Nanobody design against a DksA C4-type domain-containing protein

The target is a DksA C4-type domain-containing protein from Gammaproteobacteria.

Target sequence: MPRDITHKKSHHNAQGPRAMTDDELISEFTRLAERDGKTVLEVGVVTWGGAHSHSPELSWKAFRQWSRPPTNERLAAAQMKALETSRFFRVCRHCKERVNAGHMLDQEICQSCAEKELGVTF

Starting nanobody, numbered sequentially like the target: QVQLQESGGGLVQPGGSLRLSCAASGSISGIDRVGWYRQAPGKQREPVAISIRGGGEYYAEPVKGRFTISRDNAQNKVYLQMNSLKPEDTAVYYCWLWETDDGAESWGQGTQVTVSS

The predicted pose of the binder on its target:
Amino acid sequence: MPRDITHKKSHHNAQGPRAMTDDELISEFTRLAERDGKTVLEVGVVTWGGAHSHSPELSWKAFRQWSRPPTNERLAAAQMKALETSRFFRVCRHCKERVNAGHMLDQEICQSCAEKELGVTF
Amino acid sequence: QVQLQESGGGLVQPGGSLRLSCAASGSISGIDRVGWYRQAPGKQREPVAISIRGGGEYYAEPVKGRFTISRDNAQNKVYLQMNSLKPEDTAVYYCWLWETDDGAESWGQGTQVTVSS
């Protein structure tokens, strides 16, 4: 049986995404949804799902809601507020990049920096 | 807020082993990060081992291969098995948990581990 070196390389990329701009973070981790007749800005927090899941998933959290669709100005303000909310996003002390809270190892260091600098495996 | 209490620290000879236990006052099964930090005299507190919900584990480079973190979700306990202990492992060891989606962080009181040379 040939050795499966290709699968080993795939498992090495359990890290979070590369550095993302604020606009990219908003695009990837926020969405508008309709819940109970209201427009809701939801923010996705990365989780690893249940006990037998190896793939990251987004756990969508309600953050702001409106009785009708918000103006573009109100939406942008809410999205910016979400980026500044530490339960959703944190800035890594090491690389200085804003990342999703689920991509942090702890409250200070992101998973990418921990893997590259500290030799961790996720 | 979950309360954490460590036990199992003590004095051990180099090359020895200890098993630290951390009892949590509430459920840990949904907690995204549980782990162990340590603080040696004159140093800042540093991560040692962190278990990520869903199976990922972090180990600081000096302890990799020697220490093993584990959870017992049914009993709400976290363990650190420490083997091949060295004098540089001497520190106060703290149990820690973090619920990443609400930012809640809890720390234990610490347990002293002393590896005599």

All structures and binding outcomes here are computed predictions, not measurements.

1. If Ile52 to Arg in CDR2 and Asp102 to Asn in CDR3 go into the nanobody, is the complex more or less stable? Result: About equally stable, by prediction. Ile52 rests against the target's Phe122, whereas the longer Arg lies on target Trp48 and hydrogen-bonds to target Gln111, perhaps an even trade. Position 102 only grazes the target's Arg87 either way. The starting design remains the current lead.

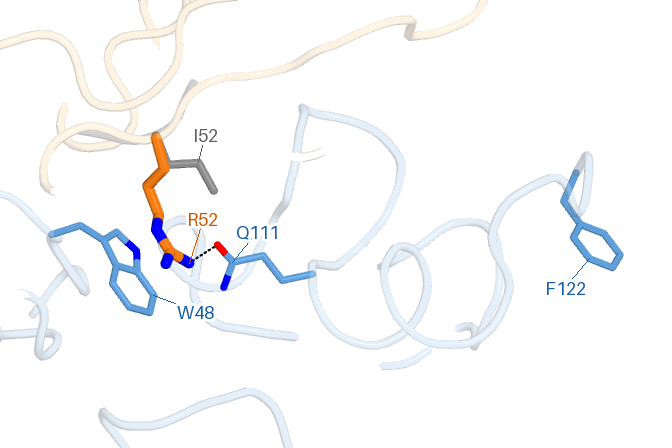
Ile52 to Arg near target Trp48, Gln111 and Phe122, with the old side chain gray, the new one orange and target residues blue. In every panel, a dashed line is a polar contact in that particular model; some don't hold up in repeat predictions, and the text doesn't count them.

2. Is Trp98 to Tyr, in CDR3, a downgrade from the current lead? Result: Yes, a large predicted downgrade. Trp98 lies against the target's Arg90, Met104, Asp106 and Gln107, and with Tyr the model cannot place the nanobody reliably. The smaller ring probably cannot cover the surface that the indole spans. The change is dropped.

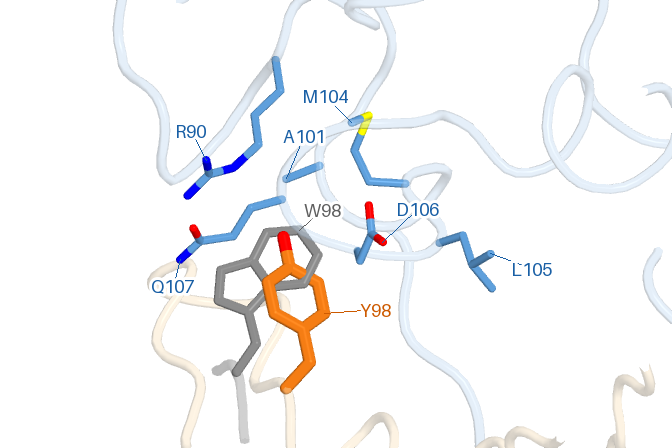
Trp98 to Tyr, with target Arg90, Met104, Asp106 and Gln107.

3. Does pairing Ile52 to Met with Trp98 to Tyr help or harm binding? Result: It greatly harms predicted binding, and neither change is kept. No dependable complex emerges, so whether the flexible Met could replace Ile against the target's Phe122 is unknown. Tyr98 alone was enough to produce this outcome in step 2.

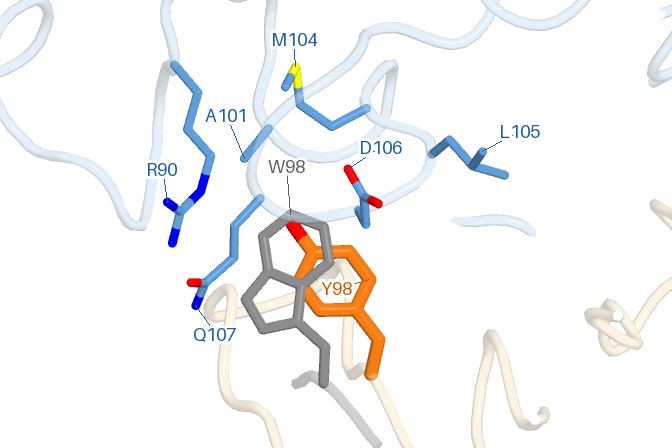
The Trp98 to Tyr change beside target Arg90 and Met104 through Gln107.

4. Do Arg33 to Ile in CDR1 and Asp102 to Tyr weaken binding? Result: Yes, the model expects much weaker binding and finds no convincing arrangement. Arg33 hydrogen-bonds to the backbone of the target's Gly102, Met104 and Leu105, which an Ile side chain cannot do. That is a plausible cause, since Asp102 hardly reaches the target, but the bulky Tyr may contribute. Both are discarded.

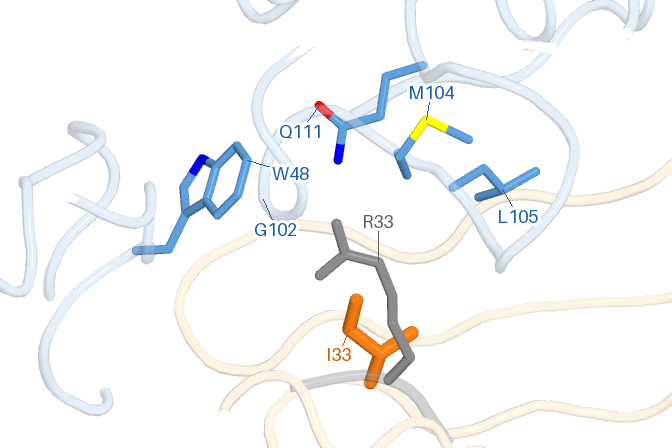
Arg33 to Ile, laid onto the earlier design's pose, with target Gly102, Met104 and Leu105.

5. True or false: with Asp101 to Ile in CDR3, the nanobody binds about as well as the current lead? Result: True, according to the model. Asp101 forms a salt bridge with Lys61 on a target strand. Ile gives up the charge pairing but sits against that lysine and target Thr47, so nonpolar contact may make up the difference. Asp stays.

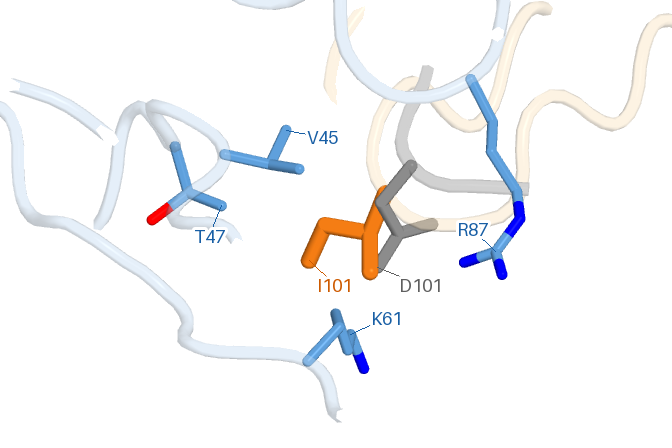
Asp101 to Ile near target Thr47 and Lys61.

6. With Trp98 to Arg and Glu105 to Asp, both in CDR3, is the complex more or less stable? Result: Much less stable in the prediction, with no trustworthy placement. The variant replaces the broad Trp ring with a flexible, charged chain and shortens Glu105, which hydrogen-bonds to the target's Gln107. Step 2 makes the loss of Trp the likelier cause, though the changes are not separated. Neither is retained.

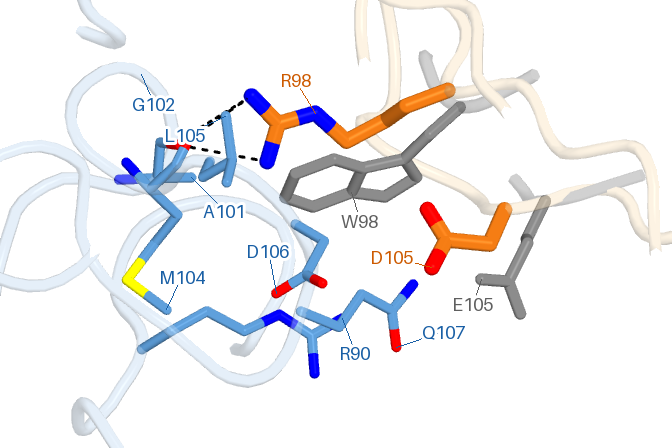
Trp98 to Arg and Glu105 to Asp, with target Arg90, Met104, Asp106 and Gln107.

7. Should Thr100 to Val, in CDR3, count as a downgrade? Result: No, it is a predicted upgrade and becomes the current lead. Thr100 only brushes the target's Val45, Arg87 and Ala101, while Val settles against Ala101, in a helix. Replacing a hydroxyl with a methyl keeps the branched shape and probably suits this nonpolar spot. The gain comes even though the nanobody's Tyr58 loses contact with target Val120.

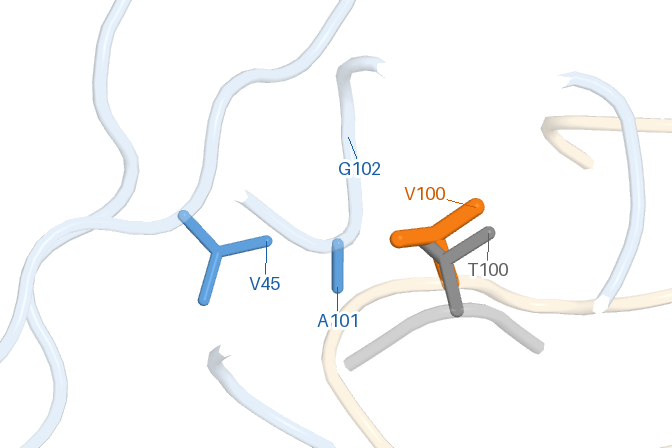
Thr100 to Val beside target Val45, Ala101 and Gly102.

8. Does Arg33 to Asn help or harm? Result: It harms predicted binding, so Arg stays. Asn preserves the hydrogen bonds to the backbone of the target's Met104 and Leu105 but loses the one to Gly102, and the nanobody shifts on the target. The shorter reach may matter in this particular lead.

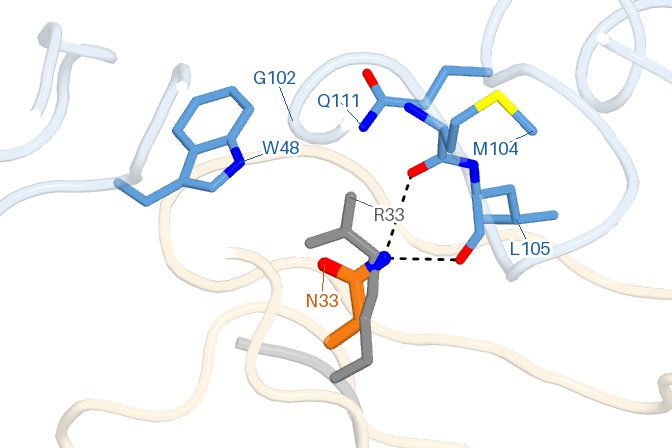
Arg33 to Asn near target Gly102, Met104 and Leu105.

9. Do Trp96 to Arg and Trp98 to Leu, in CDR3, weaken binding? Result: Yes, severely in the model, which no longer settles on a binding position. Trp96 lies against the target's Asp106, and Trp98 covers that residue along with target Met104 and Gln107. Arg could in principle pair with the Asp, but neither replacement offers a flat aromatic face. Both tryptophans stay.

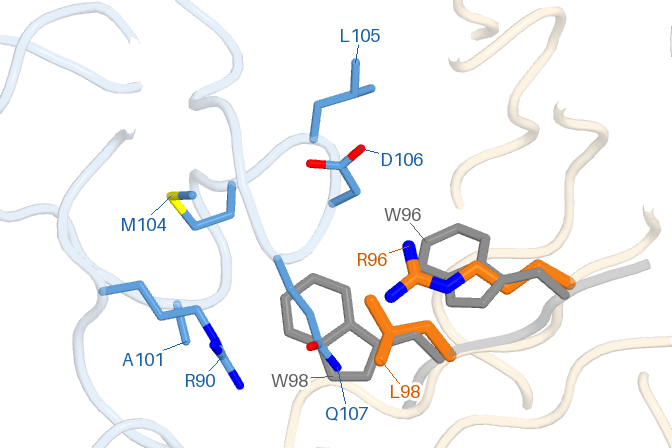
Trp96 to Arg and Trp98 to Leu, with target Met104, Asp106 and Gln107.

10. True or false: Val100 to Gly with Asp101 to Tyr leaves binding about the same? Result: False; predicted binding is far worse, and the pair is rejected. Gly gives up the contact with the target's Ala101 and may loosen CDR3. Tyr still lies against target Val45 and Lys61 but forms no salt bridge, while the nanobody's Asp102 comes to rest on target Arg87. Since step 5 tolerated losing that bridge, the missing Val or the bulk of Tyr seems a likelier cause.

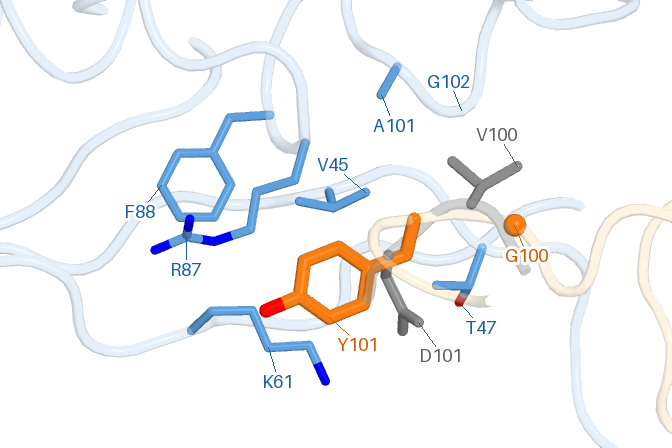
Val100 to Gly and Asp101 to Tyr, with target Val45, Lys61, Arg87 and Ala101.

11. Do Gly55 to Lys in CDR2 and Asp102 to Glu make the complex more or less stable? Result: More stable, as computed, and both enter the current lead. Neither original residue holds a lasting contact. Lys55 now lays its chain on the target's Trp48 and hydrogen-bonds to target Gln111, while the longer Glu102 reaches target Lys61 for a salt bridge. The nanobody's Tyr58 also regains target Val120. Extra reach plausibly helps at either position, but the credit cannot be divided.

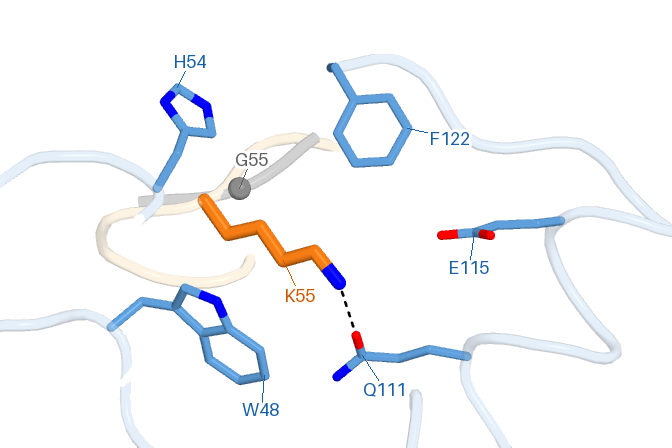
Gly55 to Lys near target Trp48, Gln111 and Glu115.

12. Is Ile50 to Trp with Gly54 to Thr, both in CDR2, a downgrade? Result: No, the prediction is essentially a lateral move, and the lead stands. Trp50 extends Ile's contact with the target's Leu105 to Leu118 and Val120. Position 54 trades a backbone hydrogen bond with target His54 for bonds to the backbone of target Trp48 and Ser53. Among other rearrangements, the nanobody's Ile52 and Lys55 lose their hold on target Gln111, and its Arg33 loses the bond to target Leu105. Gains and losses appear to cancel.

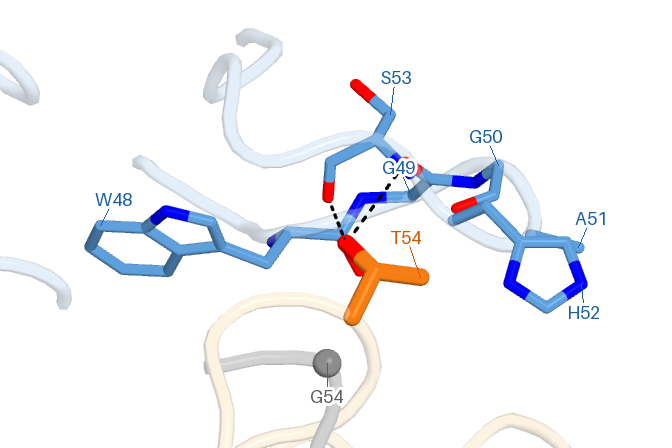
Gly54 to Thr beside the target stretch from Trp48 to Ser53.

13. Do Lys55 to Asn and Glu105 to Lys help or harm? Result: They harm modelled binding and are left out. The shorter Asn still touches the target's Trp48 but loses the hydrogen bond to target Gln111, which the nanobody's Tyr58 picks up. Lys105 only skims target Gln107, where Glu made a hydrogen bond, and the nanobody's Asp101 loses a backbone bond to target Arg87. Either change could be responsible.

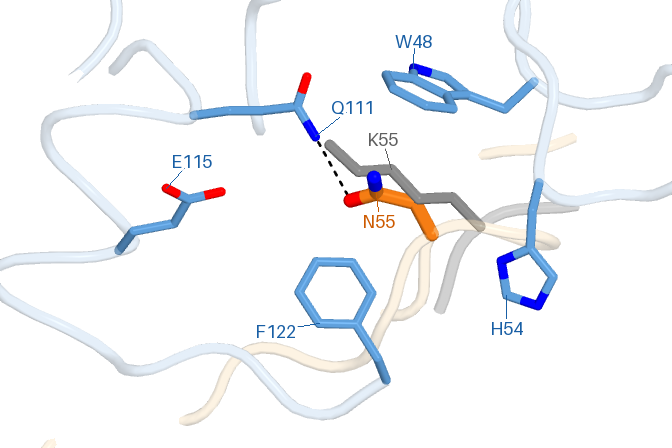
Lys55 to Asn, with target Trp48, Gln111 and Glu115.

14. Do Arg33 to Asn and, in CDR3, Glu99 to Asp weaken binding? Result: No, they strengthen predicted binding and are carried into the current lead. As in step 8, Asn bonds to the backbone of the target's Met104 and Leu105 but not Gly102. Position 99 has no lasting target contact before or after. The nanobody's Asp32 gains packing and a hydrogen bond at target Trp48, and its Lys55 packs against target Gln111, although its Asp101 loses packing on target Val45 and Lys61. The contrast with step 8 may reflect Asp99 or the changes from step 11; the contacts do not settle which.

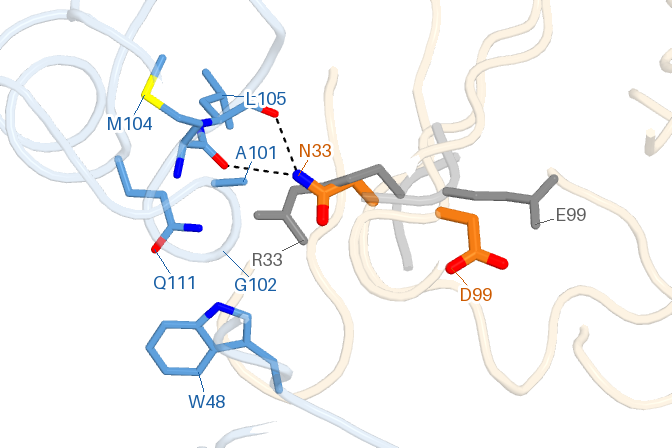
Arg33 to Asn and Glu99 to Asp, with target Trp48, Gly102, Met104 and Leu105.

15. True or false: Gly56 to Ala with Tyr59 to Ile, in CDR2, binds about as well as the current lead? Result: False; the variant is predicted to bind worse and is set aside. Gly56 merely grazes the target's Phe122, and Tyr59 the target's Leu118 and Thr121; afterwards only a faint contact with Leu118 remains. More telling, the nanobody's Lys55 loses both its hold on target Gln111 and a salt bridge to target Glu115. These peripheral positions may help shape the loop that presents it.

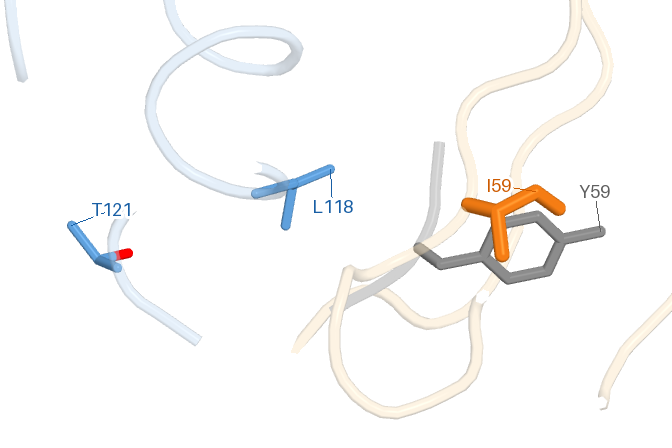
Tyr59 to Ile near target Leu118 and Thr121.

16. With Asp32 to Leu in CDR1, is the complex more or less stable? Result: Far less stable, the model predicts, so Asp stays. Asp32 sits against the target's Trp48 and hydrogen-bonds to its backbone. Leu touches target Thr47 and Trp48 but cannot make that bond, and the nanobody's Ile52 also comes off Trp48. The backbone here seems to need a polar partner more than added hydrophobic bulk.

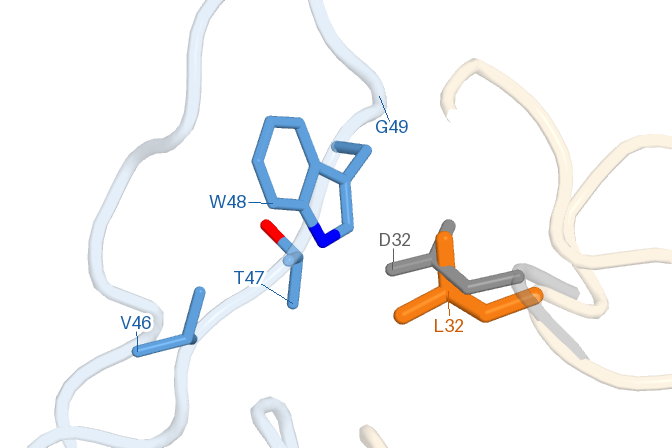
Asp32 to Leu beside target Thr47 and Trp48.

17. Is Tyr58 to Asp, in CDR2, a downgrade? Result: Yes, a large one by prediction, and it is not adopted. Tyr58 lies against the target's Leu105 and the helical Ala114 and Glu115, hydrogen-bonding to the last. Asp makes only glancing contacts and brings a negative charge to a largely nonpolar patch near that glutamate. The nanobody's Asp32 also loses target Trp48, and its Lys55 stops packing on target Gln111, suggesting that the ring steadies a wider area.

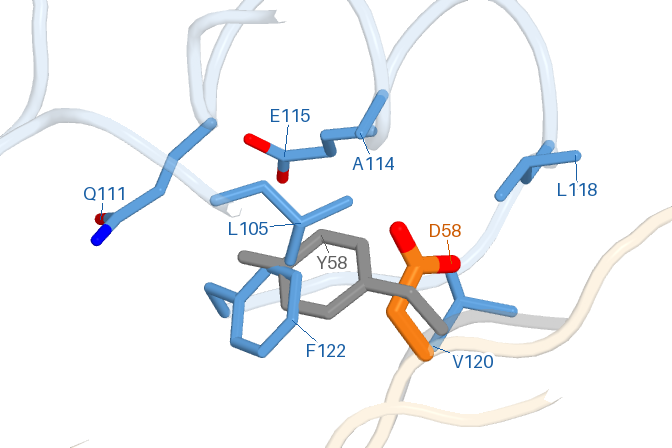
Tyr58 to Asp, with target Leu105, Ala114, Glu115, Val120 and Phe122.

18. Do Tyr58 to Leu and Asp101 to Asn help or harm? Result: They harm predicted binding greatly, and neither is kept. Leu retains the target's Leu105 and meets target Val120, Thr121 and Phe122, but leaves Ala114 and Glu115. Asn101 keeps most of Asp's contacts, with a hydrogen bond replacing the salt bridge to target Lys61. Packing by the nanobody's Asp32, Lys55 and Trp98 also thins. Given steps 5 and 17, losing Tyr's ring and hydroxyl is the likelier cause, though this pair does not isolate it.

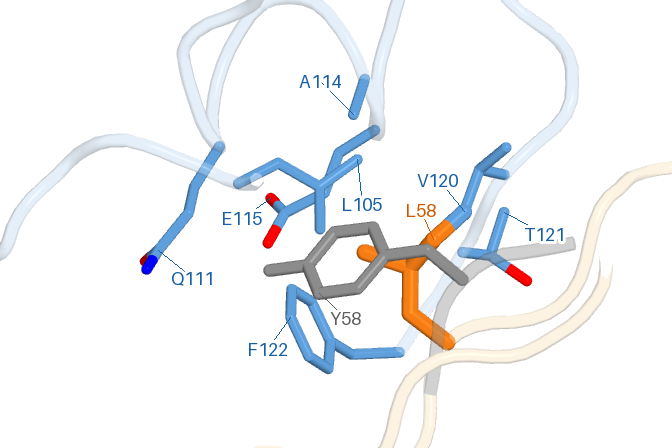
Tyr58 to Leu among target Leu105, Glu115, Val120, Thr121 and Phe122.

The best design overall comes from step 14 and carries Arg33 to Asn, Gly55 to Lys, Glu99 to Asp, Thr100 to Val and Asp102 to Glu. It is predicted to bind far better than the start, with a confidently modelled interface.

Final nanobody: QVQLQESGGGLVQPGGSLRLSCAASGSISGIDNVGWYRQAPGKQREPVAISIRGKGEYYAEPVKGRFTISRDNAQNKVYLQMNSLKPEDTAVYYCWLWDVDEGAESWGQGTQVTVSS

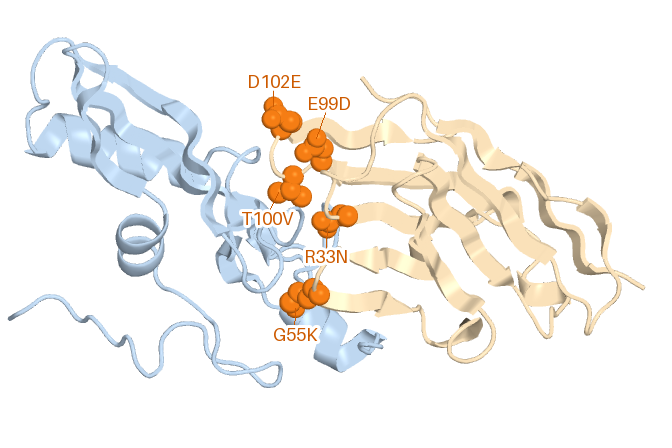
The whole final complex, with the target pale blue, the nanobody pale orange and side chains that differ from the start as orange spheres.

What does this target want from a binder? The predictions favor large aromatics around its Met104 to Gln107 loop: Trp at nanobody position 98, and Tyr at 58, which also reaches the target's Glu115. They favor a small, branched, nonpolar Val at 100 against target Ala101. Exposed target backbone suits polar partners: Asp32 for Trp48, and Asn or Arg at 33, depending on the surrounding sequence, for Met104 and Leu105. The best design also has a long, positive Lys55 reaching target Trp48, Gln111 and Glu115, with Trp96 on target Asp106 and Glu105 on target Gln107, though these positions were only changed in pairs.

Nanobody positions 50, 52, 54 and 101 tolerate some substitutions without predicted gain. The predictions argue against replacing Trp98 or Tyr58, putting nonpolar side chains at 32 or probably 33, and disturbing the loop around Lys55. They also favor retesting a change when the rest of the design has moved on, as position 33 shows.